A proline in a loop of the target offers a binder two things at once: a nonpolar ring to lean against and a backbone carbonyl that can accept a hydrogen bond. Beside it lies a patch of aromatic side chains fringed with charged residues. This site belongs to a DUF985 domain-containing protein from the Terrabacteria group.

The target sequence: MTHEHAAPSERPELAATLDLAPHPEGGWFRETWRSGVEFEPPGYGSPRPSATAIYYLLVPGERSRWHRVRSAELWLWHSGGPLELRLGGAGPRPAQEVDVVLLGPDVDRGERPQAIVPARTWQTAEPLGAEPVLVTCIVSPGFDYADFEMPQ

The starting design, a minibinder of 70 residues: SFAQEVRDLFARLLRDANRRQDRYSRLMLEAQKAGDEAQALRHWGRAYEAQGEMLEIYTARAEFEALVRQ

Computed backbone of the complex, before any changes:
Amino acid sequence: MTHEHAAPSERPELAATLDLAPHPEGGWFRETWRSGVEFEPPGYGSPRPSATAIYYLLVPGERSRWHRVRSAELWLWHSGGPLELRLGGAGPRPAQEVDVVLLGPDVDRGERPQAIVPARTWQTAEPLGAEPVLVTCIVSPGFDYADFEMPQ
Amino acid sequence: SFAQEVRDLFARLLRDANRRQDRYSRLMLEAQKAGDEAQALRHWGRAYEAQGEMLEIYTARAEFEALVRQ
Repeated sequence: MTHEHAAPSERPELAATLDLAPHPEGGWFRETWRSGVEFEPPGYGSPRPSATAIYYLLVPGERSRWHRVRSAELWLWHSGGPLELRLGGAGPRPAQEVDVVLLGPDVDRGERPQAIVPARTWQTAEPLGAEPVLVTCIVSPGFDYADFEMPQ
Repeated sequence: SFAQEVRDLFARLLRDANRRQDRYSRLMLEAQKAGDEAQALRHWGRAYEAQGEMLEIYTARAEFEALVRQ
């Protein structure tokens, strides 16, 4: 099995400006908000913030490798070129047939500035153009690192 | 001044948390290079906890600055 390694290059300038750190899925991130409203979501086994948000940055040549999280996730495009997001279903592994969402500002060409990844849904993403892509990702109920899963 | 001493404390706490985030981020990346994803995710948990401390310190600093402006 060969996965293309999303090797981090030198910290991109925008990542330095926004104080972003490497993410295990690839790319660069920082948690920017953790809601002070906590609750006990059914089936989670622990209290959670109602939502958490990160900056997430992918430069060309990097990708968000296949992963999933327990909660639903909202992707909000901010800058750069289009980003291709692939959804691989909720089975034990990413499905071979994927749903594709194009994140970006060019609505006339089928891009959308936001997308929702349902709970426990496999996802992967990569920039399509030559510019770094900056997004916000919001997870609700709030993210815990123990929720993060990659395929074996 | 007292206010400056408090600002210096916030700066020190942020620097220390950032150093821990950086250390565990490097350990995560090294574990990934070695093919040990389970260990990489354990290191990432530590890096993420340090990042959470930084977020709390930023919040506390903002509250302090709002109080001194009164």

The binder meets the site with two helices. Helix 1 runs along target residues A21 to P24, the proline in question, while helix 2 covers the target's aromatic F29, F143, Y145 and F148.

Each step makes changes to the template, meaning the best design so far, and is compared with it. All structures, and all verdicts on whether binding gets stronger, weaker or stays level, are computed rather than measured.

## Step 1: E37S and Y48L

With E37S and Y48L in helix 2, the modelled interface deteriorates sharply. In the template, E37 forms a salt bridge with target R65, while Y48 rests against target F29, E31, F143 and Y145 and hydrogen-bonds to E31 and R34. Serine has no charge and leucine no hydroxyl, so either loss could matter. The variant cannot be placed reliably on the target.

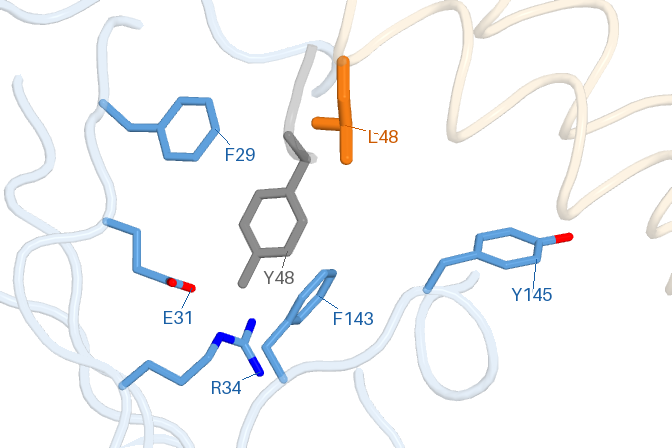
Y48L near target F29, E31, R34, F143 and Y145, with the old side chain gray, the new one orange and target residues blue. Each close-up shows one of several predicted models, with close polar atoms joined by dashes; some don't hold up in repeat predictions, and the text doesn't count them.

## Step 2: L41A and L55M

L41A and L55M replace two helix 2 leucines, and the modelled interface deteriorates badly. Alanine gives up L41's hold on target P24 and F148, and methionine keeps target E31 and T32 but misses W33. The binder shifts and loses its salt bridge to target R65, suggesting that one or both leucines help seat the helix.

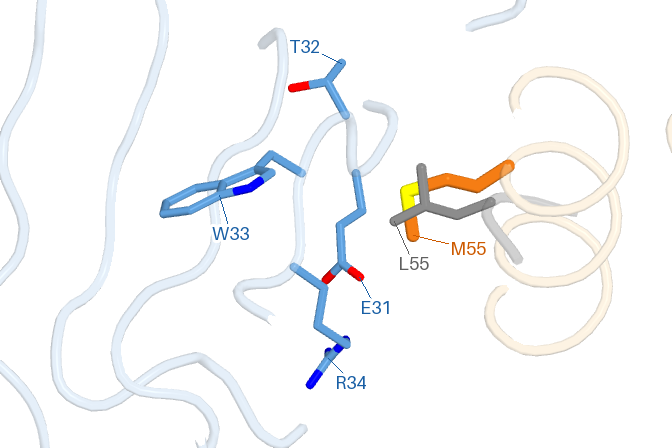
L55M beside target E31, T32, W33 and R34.

## Step 3: L29F and Q32D

In helix 1, L29F and Q32D bring a large deterioration in the modelled interface. The original L29 lies against target P22, and Q32 hydrogen-bonds to the backbone of target P24. Phenylalanine may be too bulky, and aspartate cannot donate that bond, but without a dependable pose these remain inferences.

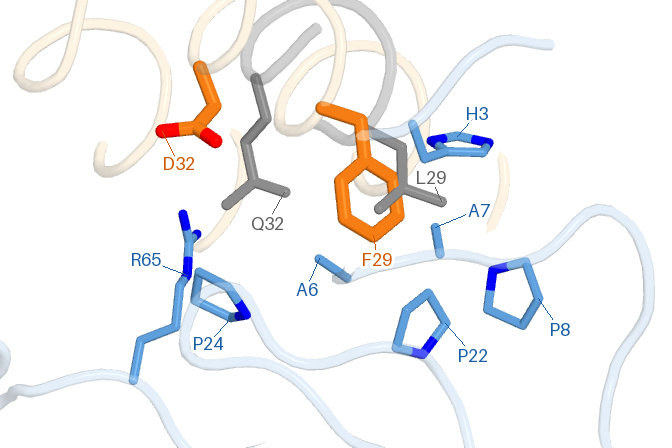
L29F and Q32D with target residues including P8, P22, P24 and R65.

## Step 4: M28W and E49R

Pairing M28W with E49R makes the modelled interface deteriorate severely. The flexible M28 of helix 1 fits along target P22, H23 and P24, whereas E49 of helix 2 only grazes target Y145. A rigid indole may not fit where methionine does, though the variant's position is uncertain and neither change is tested alone.

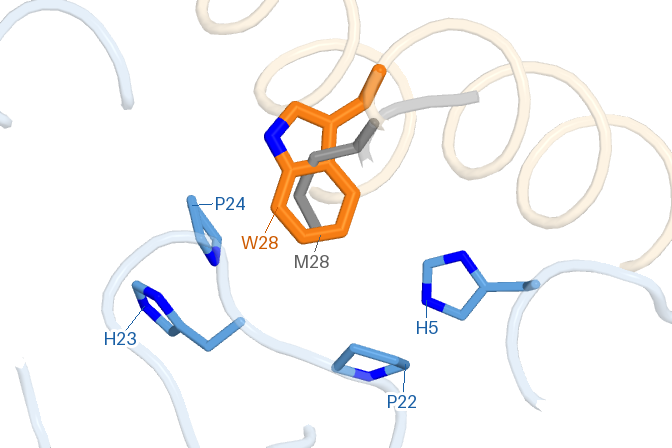
M28W beside target H5, P22, H23 and P24.

## Step 5: Q32E and G45M

After Q32E and G45M, the modelled interface deteriorates. E32 trades the backbone hydrogen bond at target P24 for a salt bridge with target R65, and M45 in helix 2 reaches target Y145. Helix 1 also gains contact with target D19. However, binder E37 loses R65, so the new bridge merely replaces an old one, and packing on target H23 and P24 thins.

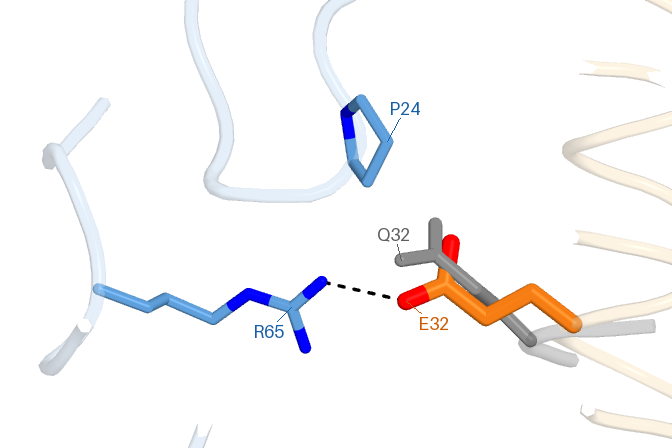
Q32E with target P24 and R65.

## Step 6: E49N and L55V

E49N and L55V come next, and the modelled interface deteriorates. Position 49 remains on the fringe of target Y145. Valine hardly reaches target E31, where leucine spans E31, T32 and W33, so lost reach along this strand is the likelier cause.

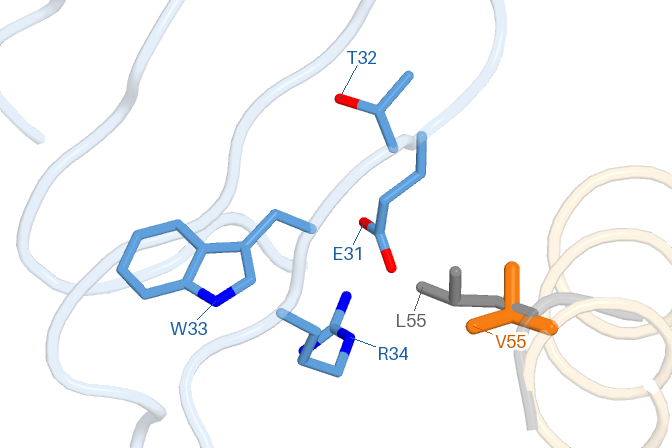
L55V alongside target E31, T32, W33 and R34.

## Step 7: E37L and Y48R

Under E37L and Y48R, the modelled interface deteriorates. L37 gives up the salt bridge to target R65. R48 still lies against target F29 and F143 and pairs with E31, but it loses Y145 and brings a positive charge close to target R34. With opposite charges side by side, this spot probably suits a neutral hydroxyl better.

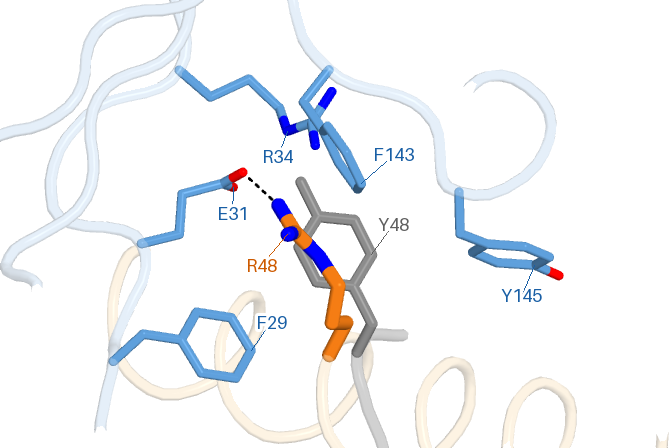
Y48R among target F29, E31, R34, F143 and Y145.

## Step 8: W44M and L55N

The changes W44M and L55N cause a steep deterioration of the modelled interface. In the template, W44 sits at the center, its broad ring touching target H23, P24, F29, F143, Y145 and F148. Methionine probably cannot fill that space, and polar asparagine is an unlikely substitute for L55 on the target strand. No trustworthy pose emerges.

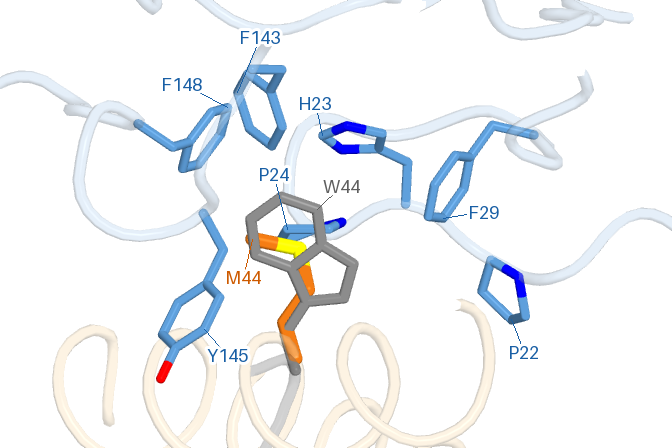
W44M, laid onto the template's pose, amid target H23, P24, F29, F143, Y145 and F148.

## Step 9: Q51V and L55F

When helix 2 takes Q51V and L55F, the modelled interface deteriorates greatly. Q51 lies against target F29 and R30 and hydrogen-bonds to the backbone of E31; valine touches E31 but its side chain cannot bond to it. F55 contacts target E31 and R34, leaving T32 and W33. Both changes plausibly loosen the grip on the strand.

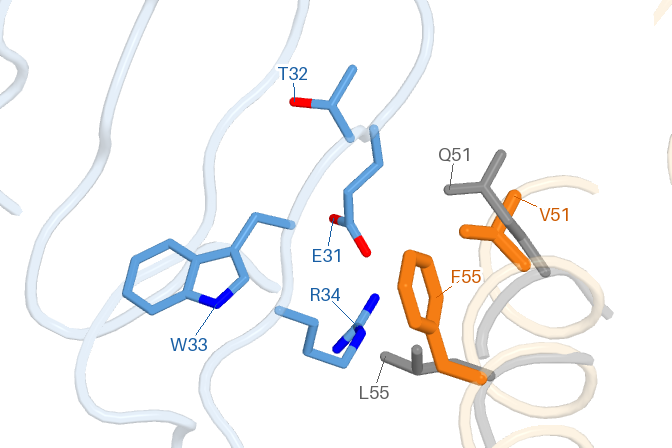
L55F and Q51V near target E31, T32, W33 and R34, with the old binder laid onto the new pose.

## Step 10: M28F and Q32Y

M28F and Q32Y put two rings on helix 1, and the modelled interface deteriorates heavily. F28 keeps target P24 but exchanges P22 and H23 for F148 and M150. Y32 also touches target M150 and bonds to the backbone of P151 instead of P24. The binder moves, losing its L29 contact with target P22 and its bridge to target R65, and the new contacts apparently do not compensate.

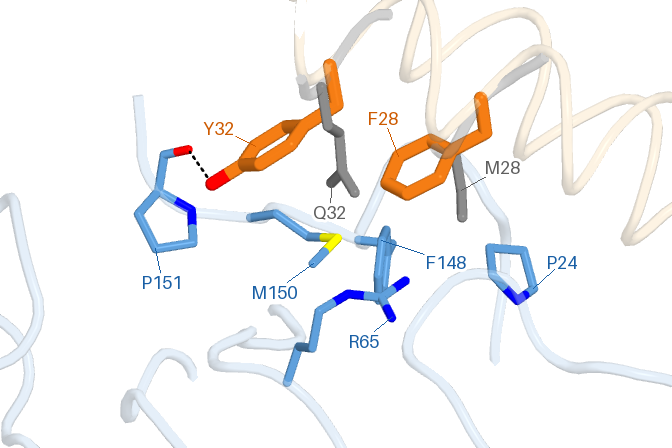
M28F and Q32Y near target P24, R65, F148, M150 and P151, with the old binder laid onto the new pose.

## Step 11: G45L and Q51V

With G45L and Q51V, the modelled interface deteriorates. L45 settles against target Y145, which glycine only brushes, but binder Y48 loses its packing there, as though displaced. V51 keeps target F29 and R30 without the backbone hydrogen bond to E31. The bridge to target R65 also goes, and these losses seem to outweigh new contacts with target D19 and R30.

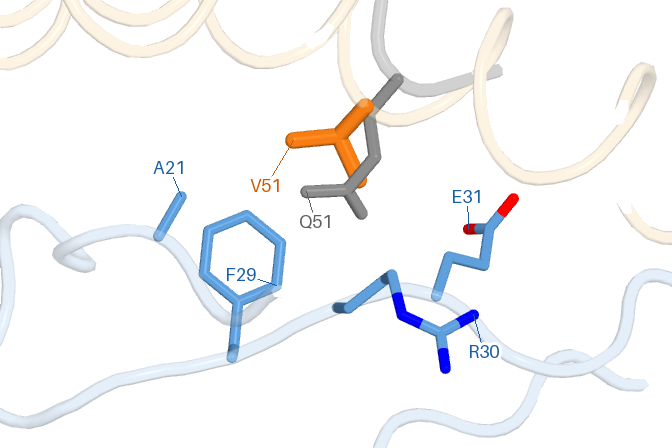
Q51V beside target A21, F29, R30 and E31.

## Step 12: Q21V and G45Y

Q21V and G45Y produce a major deterioration of the modelled interface. In the template, Q21 of helix 1 touches target A21, and G45 lies just off target Y145. The variant has no reliable pose to inspect. Crowding at position 45 would fit the methionine and leucine results too, although each comes with a second change.

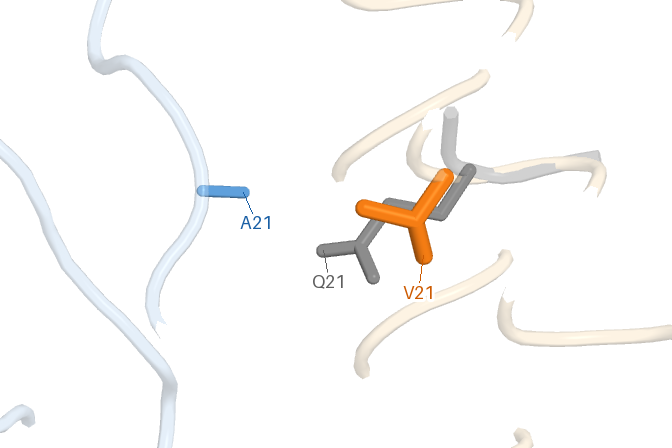
Q21V, laid onto the template's pose, next to target A21.

## Step 13: Y48F and Q51D

Following Y48F and Q51D, the modelled interface deteriorates drastically, leaving the binder's placement unclear. Phenylalanine keeps the ring but lacks the hydroxyl that bonds to target E31 and R34. Aspartate replaces the amide bonded to E31's backbone with a negative charge near that glutamate. Either could upset this polar network.

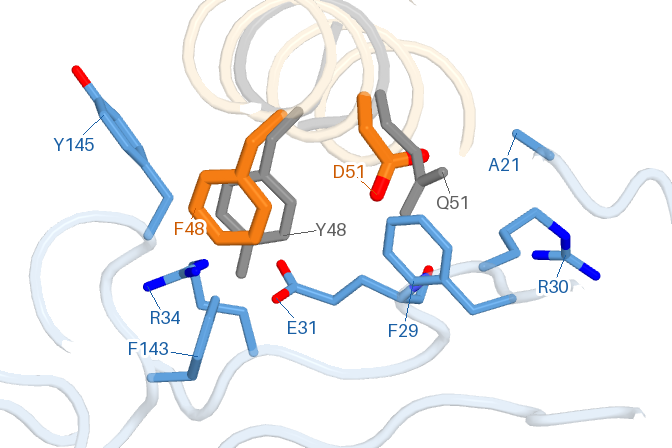
Y48F and Q51D, laid onto the template's pose, with target F29, R30, E31, R34, F143 and Y145.

## Step 14: E49K and Y58R

With E49K and Y58R in helix 2, the modelled interface improves. Where Y58 only skims target D19, arginine forms a salt bridge with it, despite the nearby positive charge of target R30. K49 has no lasting target contact, so the bridge is the likelier explanation, though the shift in overall charge may contribute. Both changes enter the template.

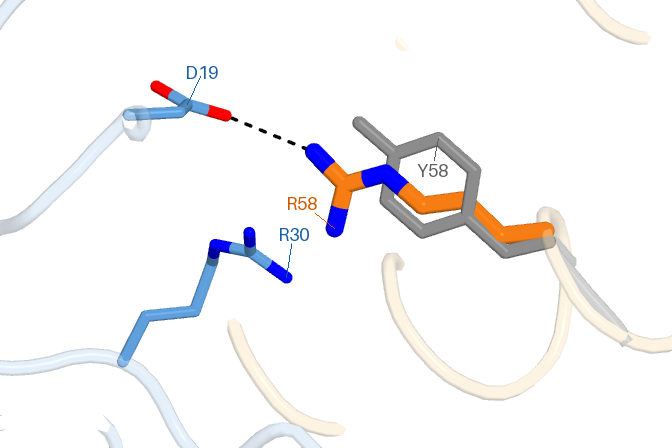
Y58R with target D19 and R30.

## Step 15: S25W and E30Y

S25W and E30Y, both in helix 1, make the modelled interface deteriorate sharply. W25 adds target A21 to serine's contact with P22, but binder Q21 loses target A21 and binder M28 loses target H23. Binder position 30 stays out of steady contact. The large ring may be prying its neighbors off the target.

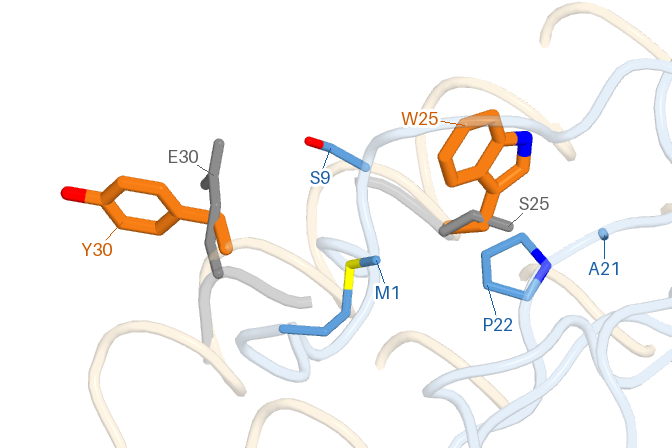
S25W and E30Y with target M1, S9, A21 and P22.

## Step 16: Y48G and L55M

Y48G joins L55M, and the modelled interface deteriorates. Glycine gives up tyrosine's packing and hydrogen bonds, retaining just a faint touch on target Y145. M55 holds target E31 but not T32 or W33. The contacts do not explain why this setback is milder than the earlier ones involving Y48L or Y48F.

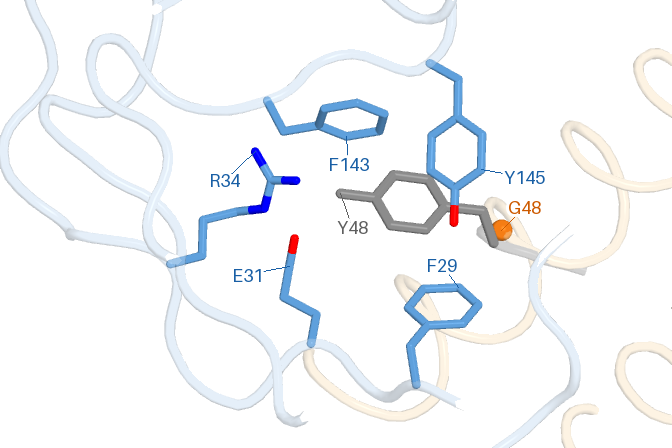
Y48G near target F29, E31, R34, F143 and Y145.

## Step 17: L9E and Q51N

After L9E and Q51N, the modelled interface improves. The shorter amide of N51 lets go of target R30 but keeps F29 and the backbone hydrogen bond to E31, which valine cannot make. Position 9, in helix 1, has no steady target contact before or after, and binder Y48 loses its packing on target E31. No new contact accounts for the gain. Both changes are carried into the template.

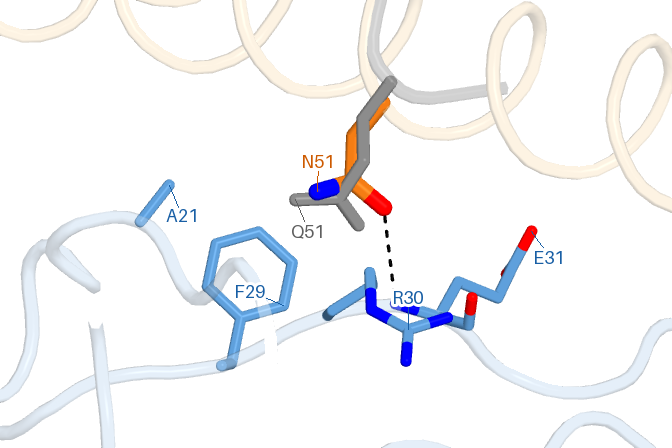
Q51N beside target A21, F29, R30 and E31.

## Step 18: S25Q and L29E

S25Q and L29E lead to a severe deterioration of the modelled interface. Q25 gains target A21 and a hydrogen bond to the backbone of P22, but E29 scarcely meets the P22 ring that leucine covers. Binder Y48 also loses target R34 and Y145, and binder M28 loses target H23. Extra bulk at 25 or charge at 29 may disturb how both helices sit.

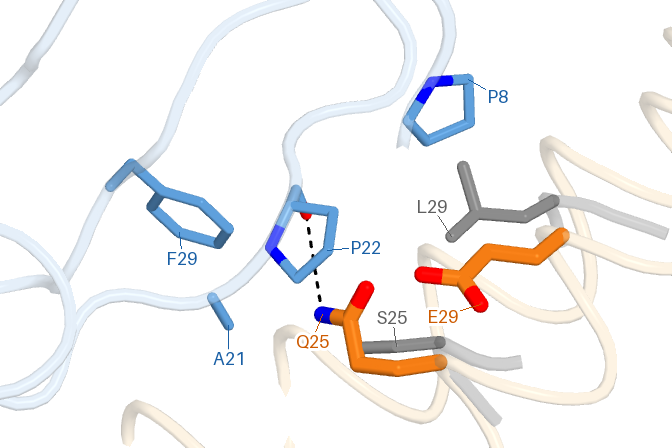
S25Q and L29E near target P8, A21, P22 and F29.

## The resulting design

The best design overall comes from step 17 and carries L9E, E49K, Q51N and Y58R. Its interface is confidently predicted and improves on that of the starting design.

Its sequence: SFAQEVRDEFARLLRDANRRQDRYSRLMLEAQKAGDEAQALRHWGRAYKANGEMLEIRTARAEFEALVRQ

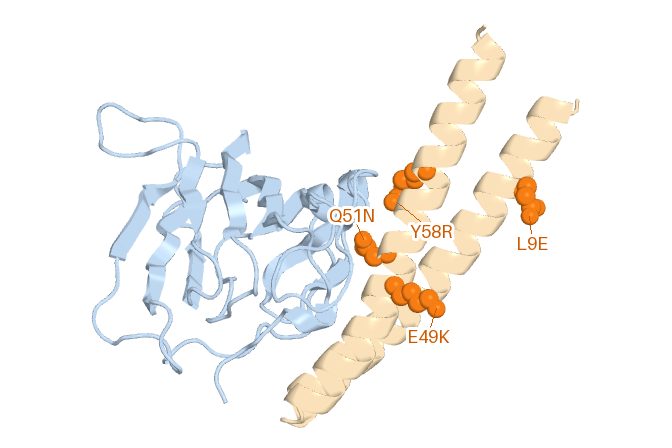
The whole final complex, with the target pale blue, the binder pale orange and side chains that differ from the start as orange spheres.

## What this target wants

Because changes come in pairs, preferences at single positions are inferred. The predictions favor an aromatic center on helix 2: tryptophan at 44 between target P24 and the aromatic patch, and tyrosine at 48 bonding to target E31 and R34. Leucines at 41 and 55 flank this center. On helix 1, they favor a small residue at 25, methionine at 28 and leucine at 29 against the target's prolines.

Around that core, the predictions favor neutral amides at 32 and 51 for the backbone of target P24 and E31, an acid at 37 for target R65, and arginine at 58 for target D19. They argue against adding bulk at 25, 28 or 45, shrinking the core side chains, or gaining a new contact at the cost of those already in place.